Interviewer: The target is a MoaD/ThiS family protein from a Saprospiraceae bacterium: MIIKCFGIAKDITESKDIVIKDQHPESVAELRSFLRDSYPSFNKIPEYMVAVNMEYAPDDQLISENDVIAIIPPVSGG

The starting nanobody, numbered sequentially along its chain, is: QVQLAESGGGLVQPGGSLRLSCSASGGSDPLWAMGWYRQAPGKQRELVASIFLSDGDITNYADSVKGRFTISRDNVEKRVYLEMNNLKPEDTAVYYCNAKAYRRDYWGQGTQVTVSS

Computed backbone of the complex, before any changes:
Amino acid sequence: MIIKCFGIAKDITESKDIVIKDQHPESVAELRSFLRDSYPSFNKIPEYMVAVNMEYAPDDQLISENDVIAIIPPVSGG
Amino acid sequence: QVQLAESGGGLVQPGGSLRLSCSASGGSDPLWAMGWYRQAPGKQRELVASIFLSDGDITNYADSVKGRFTISRDNVEKRVYLEMNNLKPEDTAVYYCNAKAYRRDYWGQGTQVTVSS
Repeated sequence: MIIKCFGIAKDITESKDIVIKDQHPESVAELRSFLRDSYPSFNKIPEYMVAVNMEYAPDDQLISENDVIAIIPPVSGG
Repeated sequence: QVQLAESGGGLVQPGGSLRLSCSASGGSDPLWAMGWYRQAPGKQRELVASIFLSDGDITNYADSVKGRFTISRDNVEKRVYLEMNNLKPEDTAVYYCNAKAYRRDYWGQGTQVTVSS
């Protein structure tokens, strides 16, 4: 599973991509927990959007190994 | 406001090809993706193809167009292209350029693609 990072998410992960090869999150909610556990600085962002296959996704949406995931934080500077 | 300018639609026979172009200008919102949606009469608008604006390596295609359509972008300009090959009557629709920012979508006015013998 590849997770694309934008804005401040790139700074937190120090990468534009996160690659998960083993157990991957099975929902957007689990993905958010994974990010907080792996990169504690995500707890400091008041909000961000998750996109699945280029569509914004709710927390209860299921995700699979082949889905393309993006982390979209708010516009910085504002 | 981000403004989208589309071109390249038209009438073509089955098996033919068209190339759509879309450019984004104006606005201060960072864009994370651009792509193409289409809407046929009486149907819901559906995703055709999209591409991340950061890398250009990651694309997403509707199953109905995989292998026939290719999305690409110009790294210098905020511009995307849709190469449509082996066109079929069921591809007939208005094609809309889309650009995505944080919690905001921008849409073009649409360009008609008609595939008919």

Designer: All structures and binding outcomes here are computed predictions, not measurements.

Interviewer: How does F52V+Y102R alter the way the binder recognises the target?

Designer: Predicted recognition worsens. The binder's Phe52, in CDR2, rests against target Lys4, Phe6, Met54, Val68 and Ala70. Its Tyr102, in CDR3, hydrogen-bonds to target Glu47 and contacts Tyr48, Met49, Ile72, Pro73 and Pro74. The variant cannot be placed reliably, perhaps because both largely hydrophobic patches lose their partner rings.

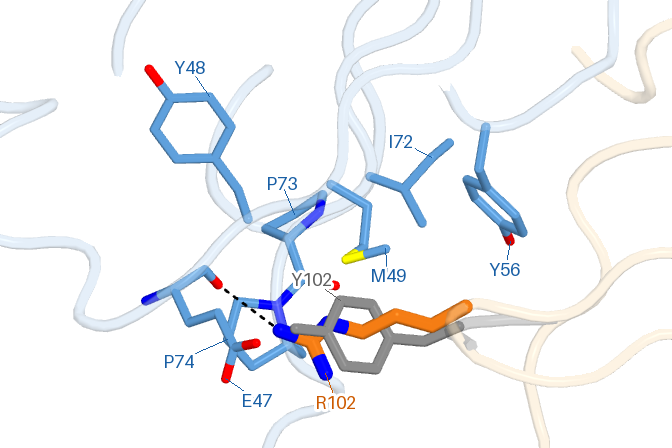
Y102R near target Glu47, Met49 and Ile72, with the old side chain gray, the new one orange and target residues blue. Here and below, any dashes link polar atoms that lie close in one sampled model; the description keeps to bonds found in a majority of the models.

Interviewer: How would you describe the impact of S54I+D55G+D105E?

Designer: Negligible, most likely. In CDR2, Ile54 touches target Phe6 as serine does, while Gly55 gives up salt bridges to target Lys4 and Lys16. In CDR3, Glu105 approaches the target's similarly charged Glu55.

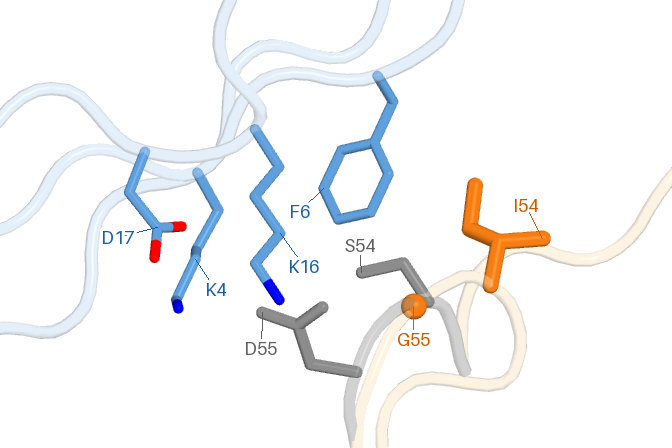
D55G and S54I near target Lys4, Phe6, Lys16 and Asp17.

Interviewer: Is R103K likely to strengthen binding?

Designer: No, it is probably neutral. Lysine keeps this CDR3 position's salt bridge to target Glu47 and its contact with Met49. An added backbone hydrogen bond to target Tyr56 brings no evident benefit.

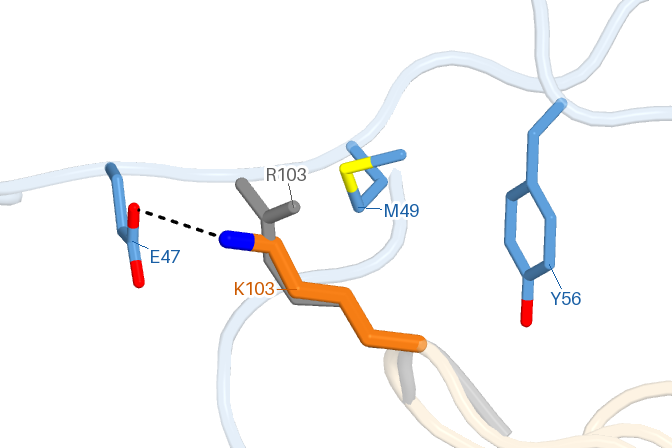
R103K near target Glu47, Met49 and Tyr56.

Interviewer: Does R104I make this a weaker binder?

Designer: No, predicted binding is essentially unchanged. Either side chain at this CDR3 position only grazes target Tyr56. The binder's Asp55 loses its salt bridge to target Lys4 without apparent cost.

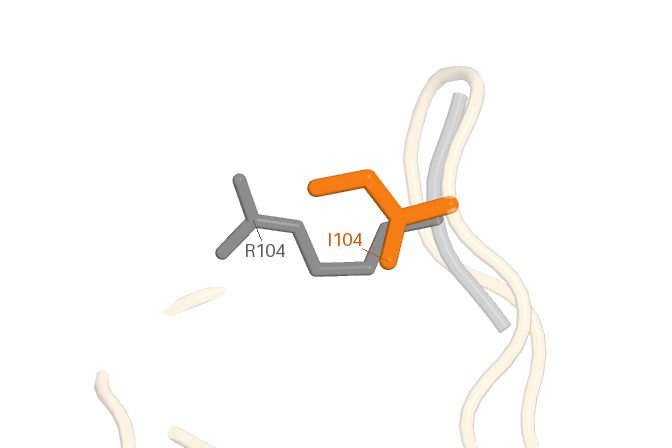
R104I, with no target residue close enough to draw.

Interviewer: How does binding shift, if at all, with S54R+Y102F+R104I?

Designer: It shifts upward in the prediction, making this the current lead. The binder's Arg54 keeps the contact with target Phe6 and, despite nearby Lys4, adds a salt bridge to Asp17 and hydrogen bonds to the Cys5 and Lys16 backbones. Binder Phe102 retains the ring's packing without the hydrogen bond to target Glu47, and Ile104 stays peripheral. No single mutation can take the credit.

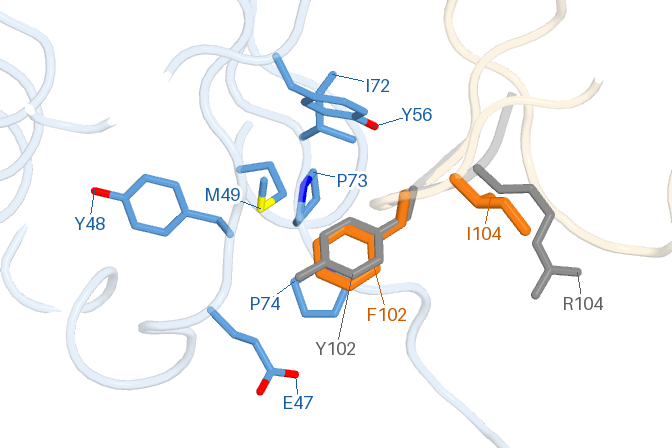
Y102F and R104I, with target Glu47, Met49, Tyr56 and Ile72.

Interviewer: How does adding D105E alter recognition?

Designer: Predicted recognition improves greatly, and this becomes the current lead. Binder Asp105 has no stable target contact, whereas Glu105 sits near target Glu55, against which framework Tyr37 now packs. Bringing like charges together does not explain the gain.

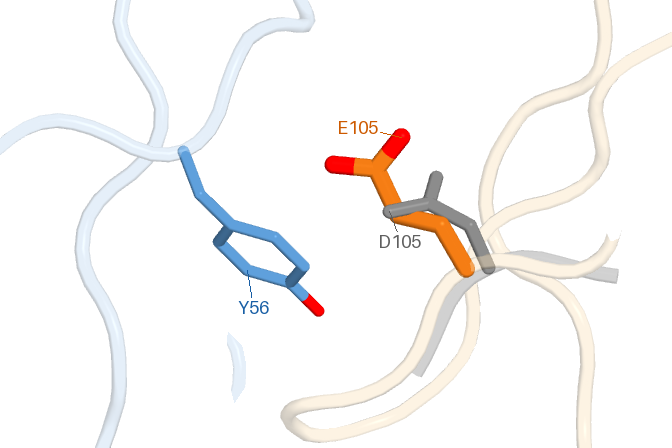
D105E with target Tyr56.

Interviewer: What is the impact of S50I on binding?

Designer: Strongly negative, most likely. Serine and isoleucine at this CDR2 position both touch target Met54. The larger, branched side chain may crowd a spot shared with the binder's Phe52.

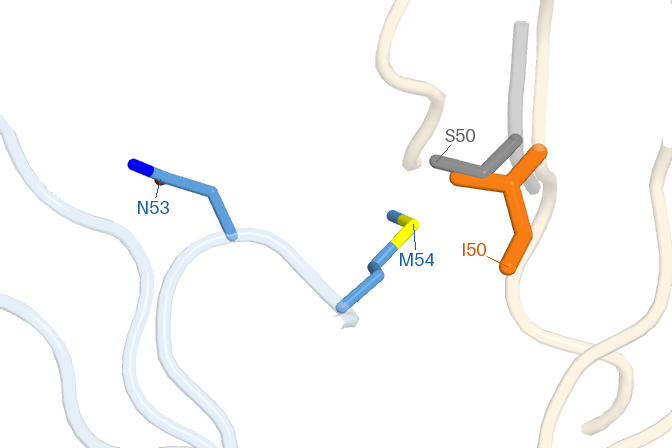
S50I near target Asn53 and Met54.

Interviewer: Is I58L likely to strengthen binding?

Designer: No, it probably weakens it. This CDR2 position still touches target Val68, but binder Asp55 loses its salt bridge to target Lys4. The same loss is harmless with R104I, so it is an incomplete explanation.

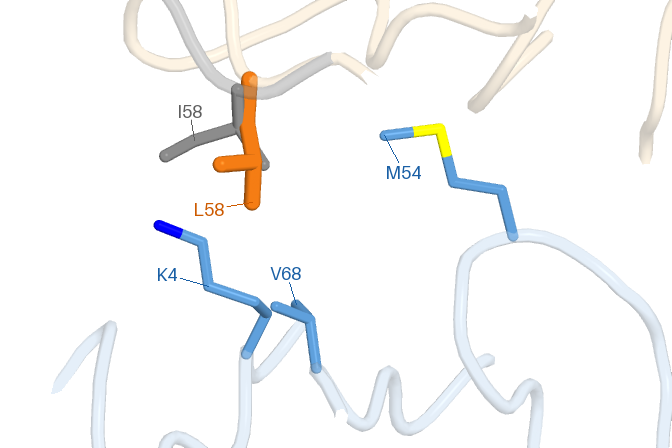
I58L near target Lys4, Met54 and Val68.

Interviewer: Does S50L+F52Y+I58E make this a weaker binder?

Designer: Yes, far weaker in the prediction. Binder Leu50 stays on target Met54, Tyr52 loses target Val68, and Glu58 trades Val68 for a salt bridge to target Lys4, which binder Asp55 loses. Crowding between positions 50 and 52 is one possible cause.

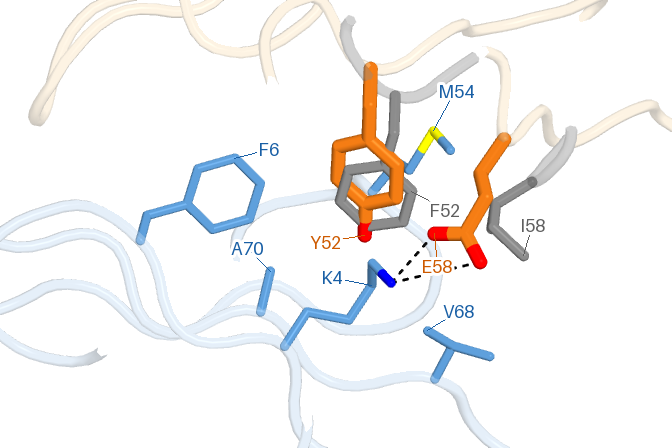
F52Y and I58E near target Lys4, Phe6, Met54 and Val68.

Interviewer: How does binding shift with D55Y+F102Y?

Designer: It is predicted to shift sharply downward. Binder Tyr55 replaces a salt bridge with packing against target Lys4 and Phe6 and a hydrogen bond to the Cys5 backbone. Binder Arg54 loses its own bonds to the target backbone, suggesting competition. Tyr102 regains the hydrogen bond to target Glu47, but either mutation could be responsible.

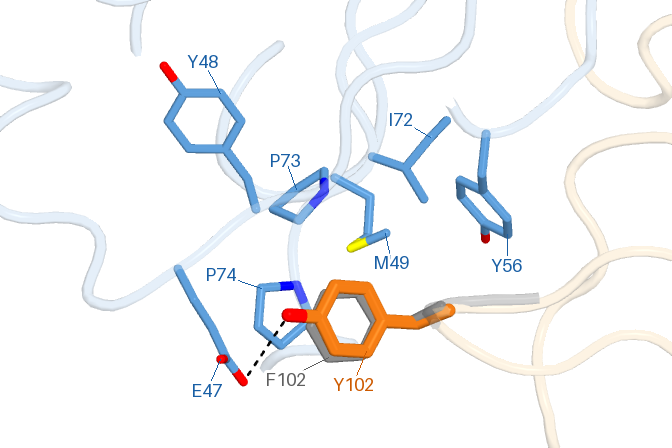
F102Y near target Glu47, Tyr48, Met49 and Ile72.

Interviewer: How does F102L alter recognition?

Designer: Predicted recognition worsens greatly, and no reliable binding arrangement emerges. Binder Phe102 lies against target Glu47, Met49, Ile72, Pro73 and Pro74. Leucine is also hydrophobic, so this surface seems to need a broad, flat ring.

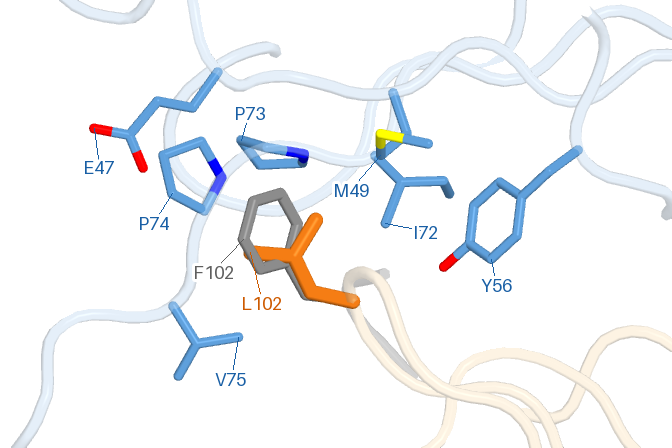
F102L near target Met49, Ile72, Pro73 and Pro74.

Interviewer: How would you describe the impact of F102Y+I104R?

Designer: Negative, most likely. Binder Tyr102 again hydrogen-bonds to target Glu47, while Arg104, like isoleucine, only brushes target Tyr56. Since R104I alone is neutral in the starting design, the tyrosine is the likelier cause. Its hydrogen bond may not repay the cost of taking the hydroxyl out of water.

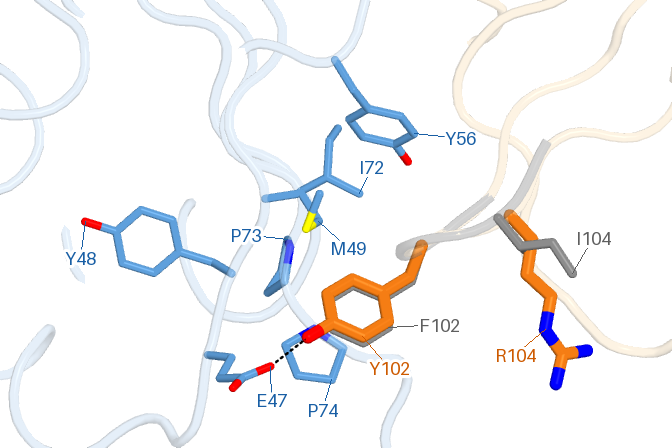
F102Y and I104R, with target Glu47, Met49 and Tyr56.

Interviewer: Is S50D+R54P likely to strengthen binding?

Designer: No, it is probably neutral. Binder Asp50 still touches target Met54, though near negatively charged Glu55. Pro54 keeps only the contact with target Phe6. New salt bridges from binder Asp57 to target Lys4 and Lys16 may compensate for the lost arginine bonds.

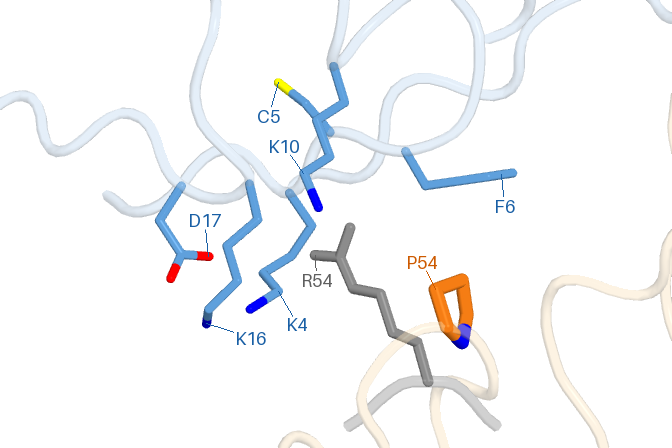
R54P near target Cys5, Phe6, Lys16 and Asp17.

Interviewer: Does S50I+F52L make this a weaker binder?

Designer: No, it is predicted to be stronger, and it becomes the current lead. Binder Ile50 touches target Met54, while Leu52 keeps target Lys4, Phe6 and Met54 but releases Val68 and Ala70. Because S50I alone fares so badly, the smaller leucine plausibly makes room for it, though no variant isolates F52L.

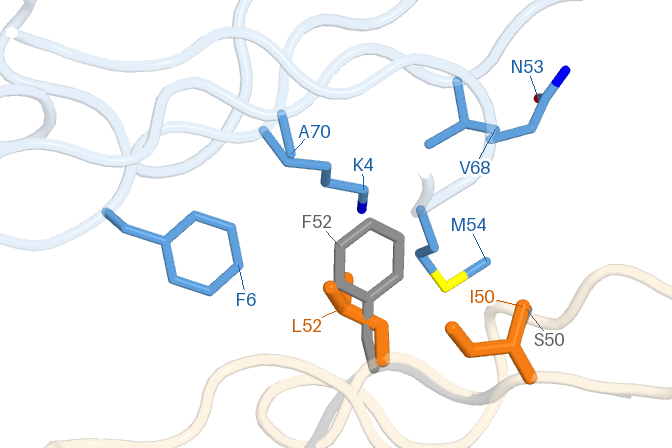
F52L and S50I near target Lys4, Phe6, Met54 and Ala70.

Interviewer: How does binding shift with L52N+I104L?

Designer: Modelled binding drops steeply. Binder Asn52 loses target Lys4 and puts a polar amide against hydrophobic Phe6 and Met54. The binder's Trp32 also loses target Phe6, and its Arg54 loses the bond to target Cys5. Leu104 remains marginal, so Asn52 is the likelier cause.

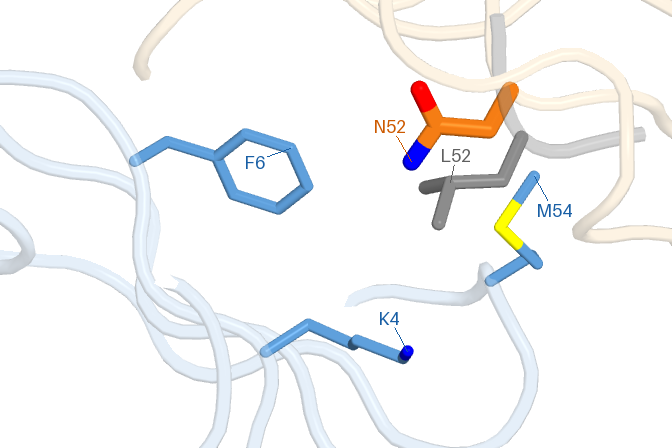
L52N near target Lys4, Phe6 and Met54.

Interviewer: How does I58L alter recognition in the current lead?

Designer: Predicted recognition worsens. Binder Leu58 keeps target Val68 but exchanges Lys4 for Met54, and binder Asp55 again loses its salt bridge. Isoleucine's shape apparently fits better in both backgrounds.

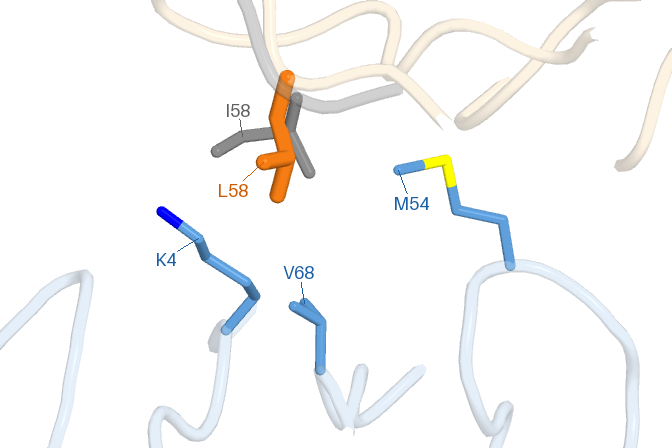
I58L beside target Lys4, Met54 and Val68.

Interviewer: Which design is best overall?

Designer: The one carrying S50I+F52L+S54R+Y102F+R104I+D105E. It has a confidently modelled interface and is predicted to bind far better than the start: QVQLAESGGGLVQPGGSLRLSCSASGGSDPLWAMGWYRQAPGKQRELVAIILLRDGDITNYADSVKGRFTISRDNVEKRVYLEMNNLKPEDTAVYYCNAKAFRIEYWGQGTQVTVSS

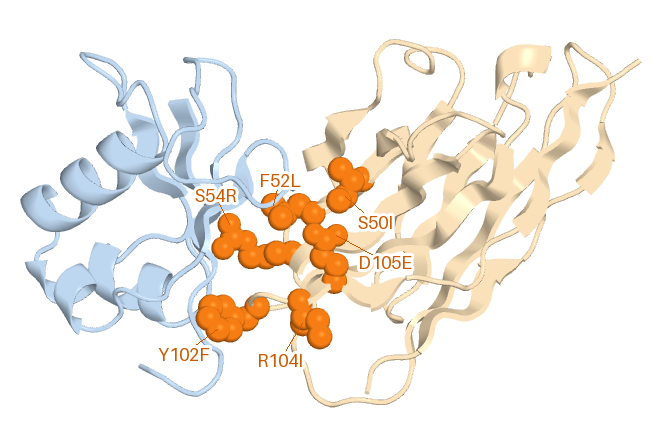
The whole final complex, with the target pale blue, the binder pale orange and side chains that differ from the start as orange spheres.

Interviewer: What does this target want from a binder?

Designer: The predictions favor an aromatic ring at binder position 102, probably phenylalanine over tyrosine, against target Met49, Ile72, Pro73 and Pro74. Around target Phe6 and Met54, they favor hydrophobic side chains of matched size, best of all the binder's Ile50 with Leu52, alongside Ile58 on target Val68.

Unchanged binder residues also carry the modelled interface, though their importance is untested. Trp32 in CDR1 spans target Phe6, Met54, Tyr56 and Ile72, while framework Tyr37 and Asn60 hydrogen-bond to target Glu55 and the Asn53 backbone, respectively. Binder Arg54 suits target Asp17 and the nearby backbone but appears replaceable, and Glu105 is favored in the improved background for unclear reasons.

The predictions argue against losing the ring at 102, leucine at 58, a small polar residue at 52, or a bulky residue at 50 beside an aromatic one at 52.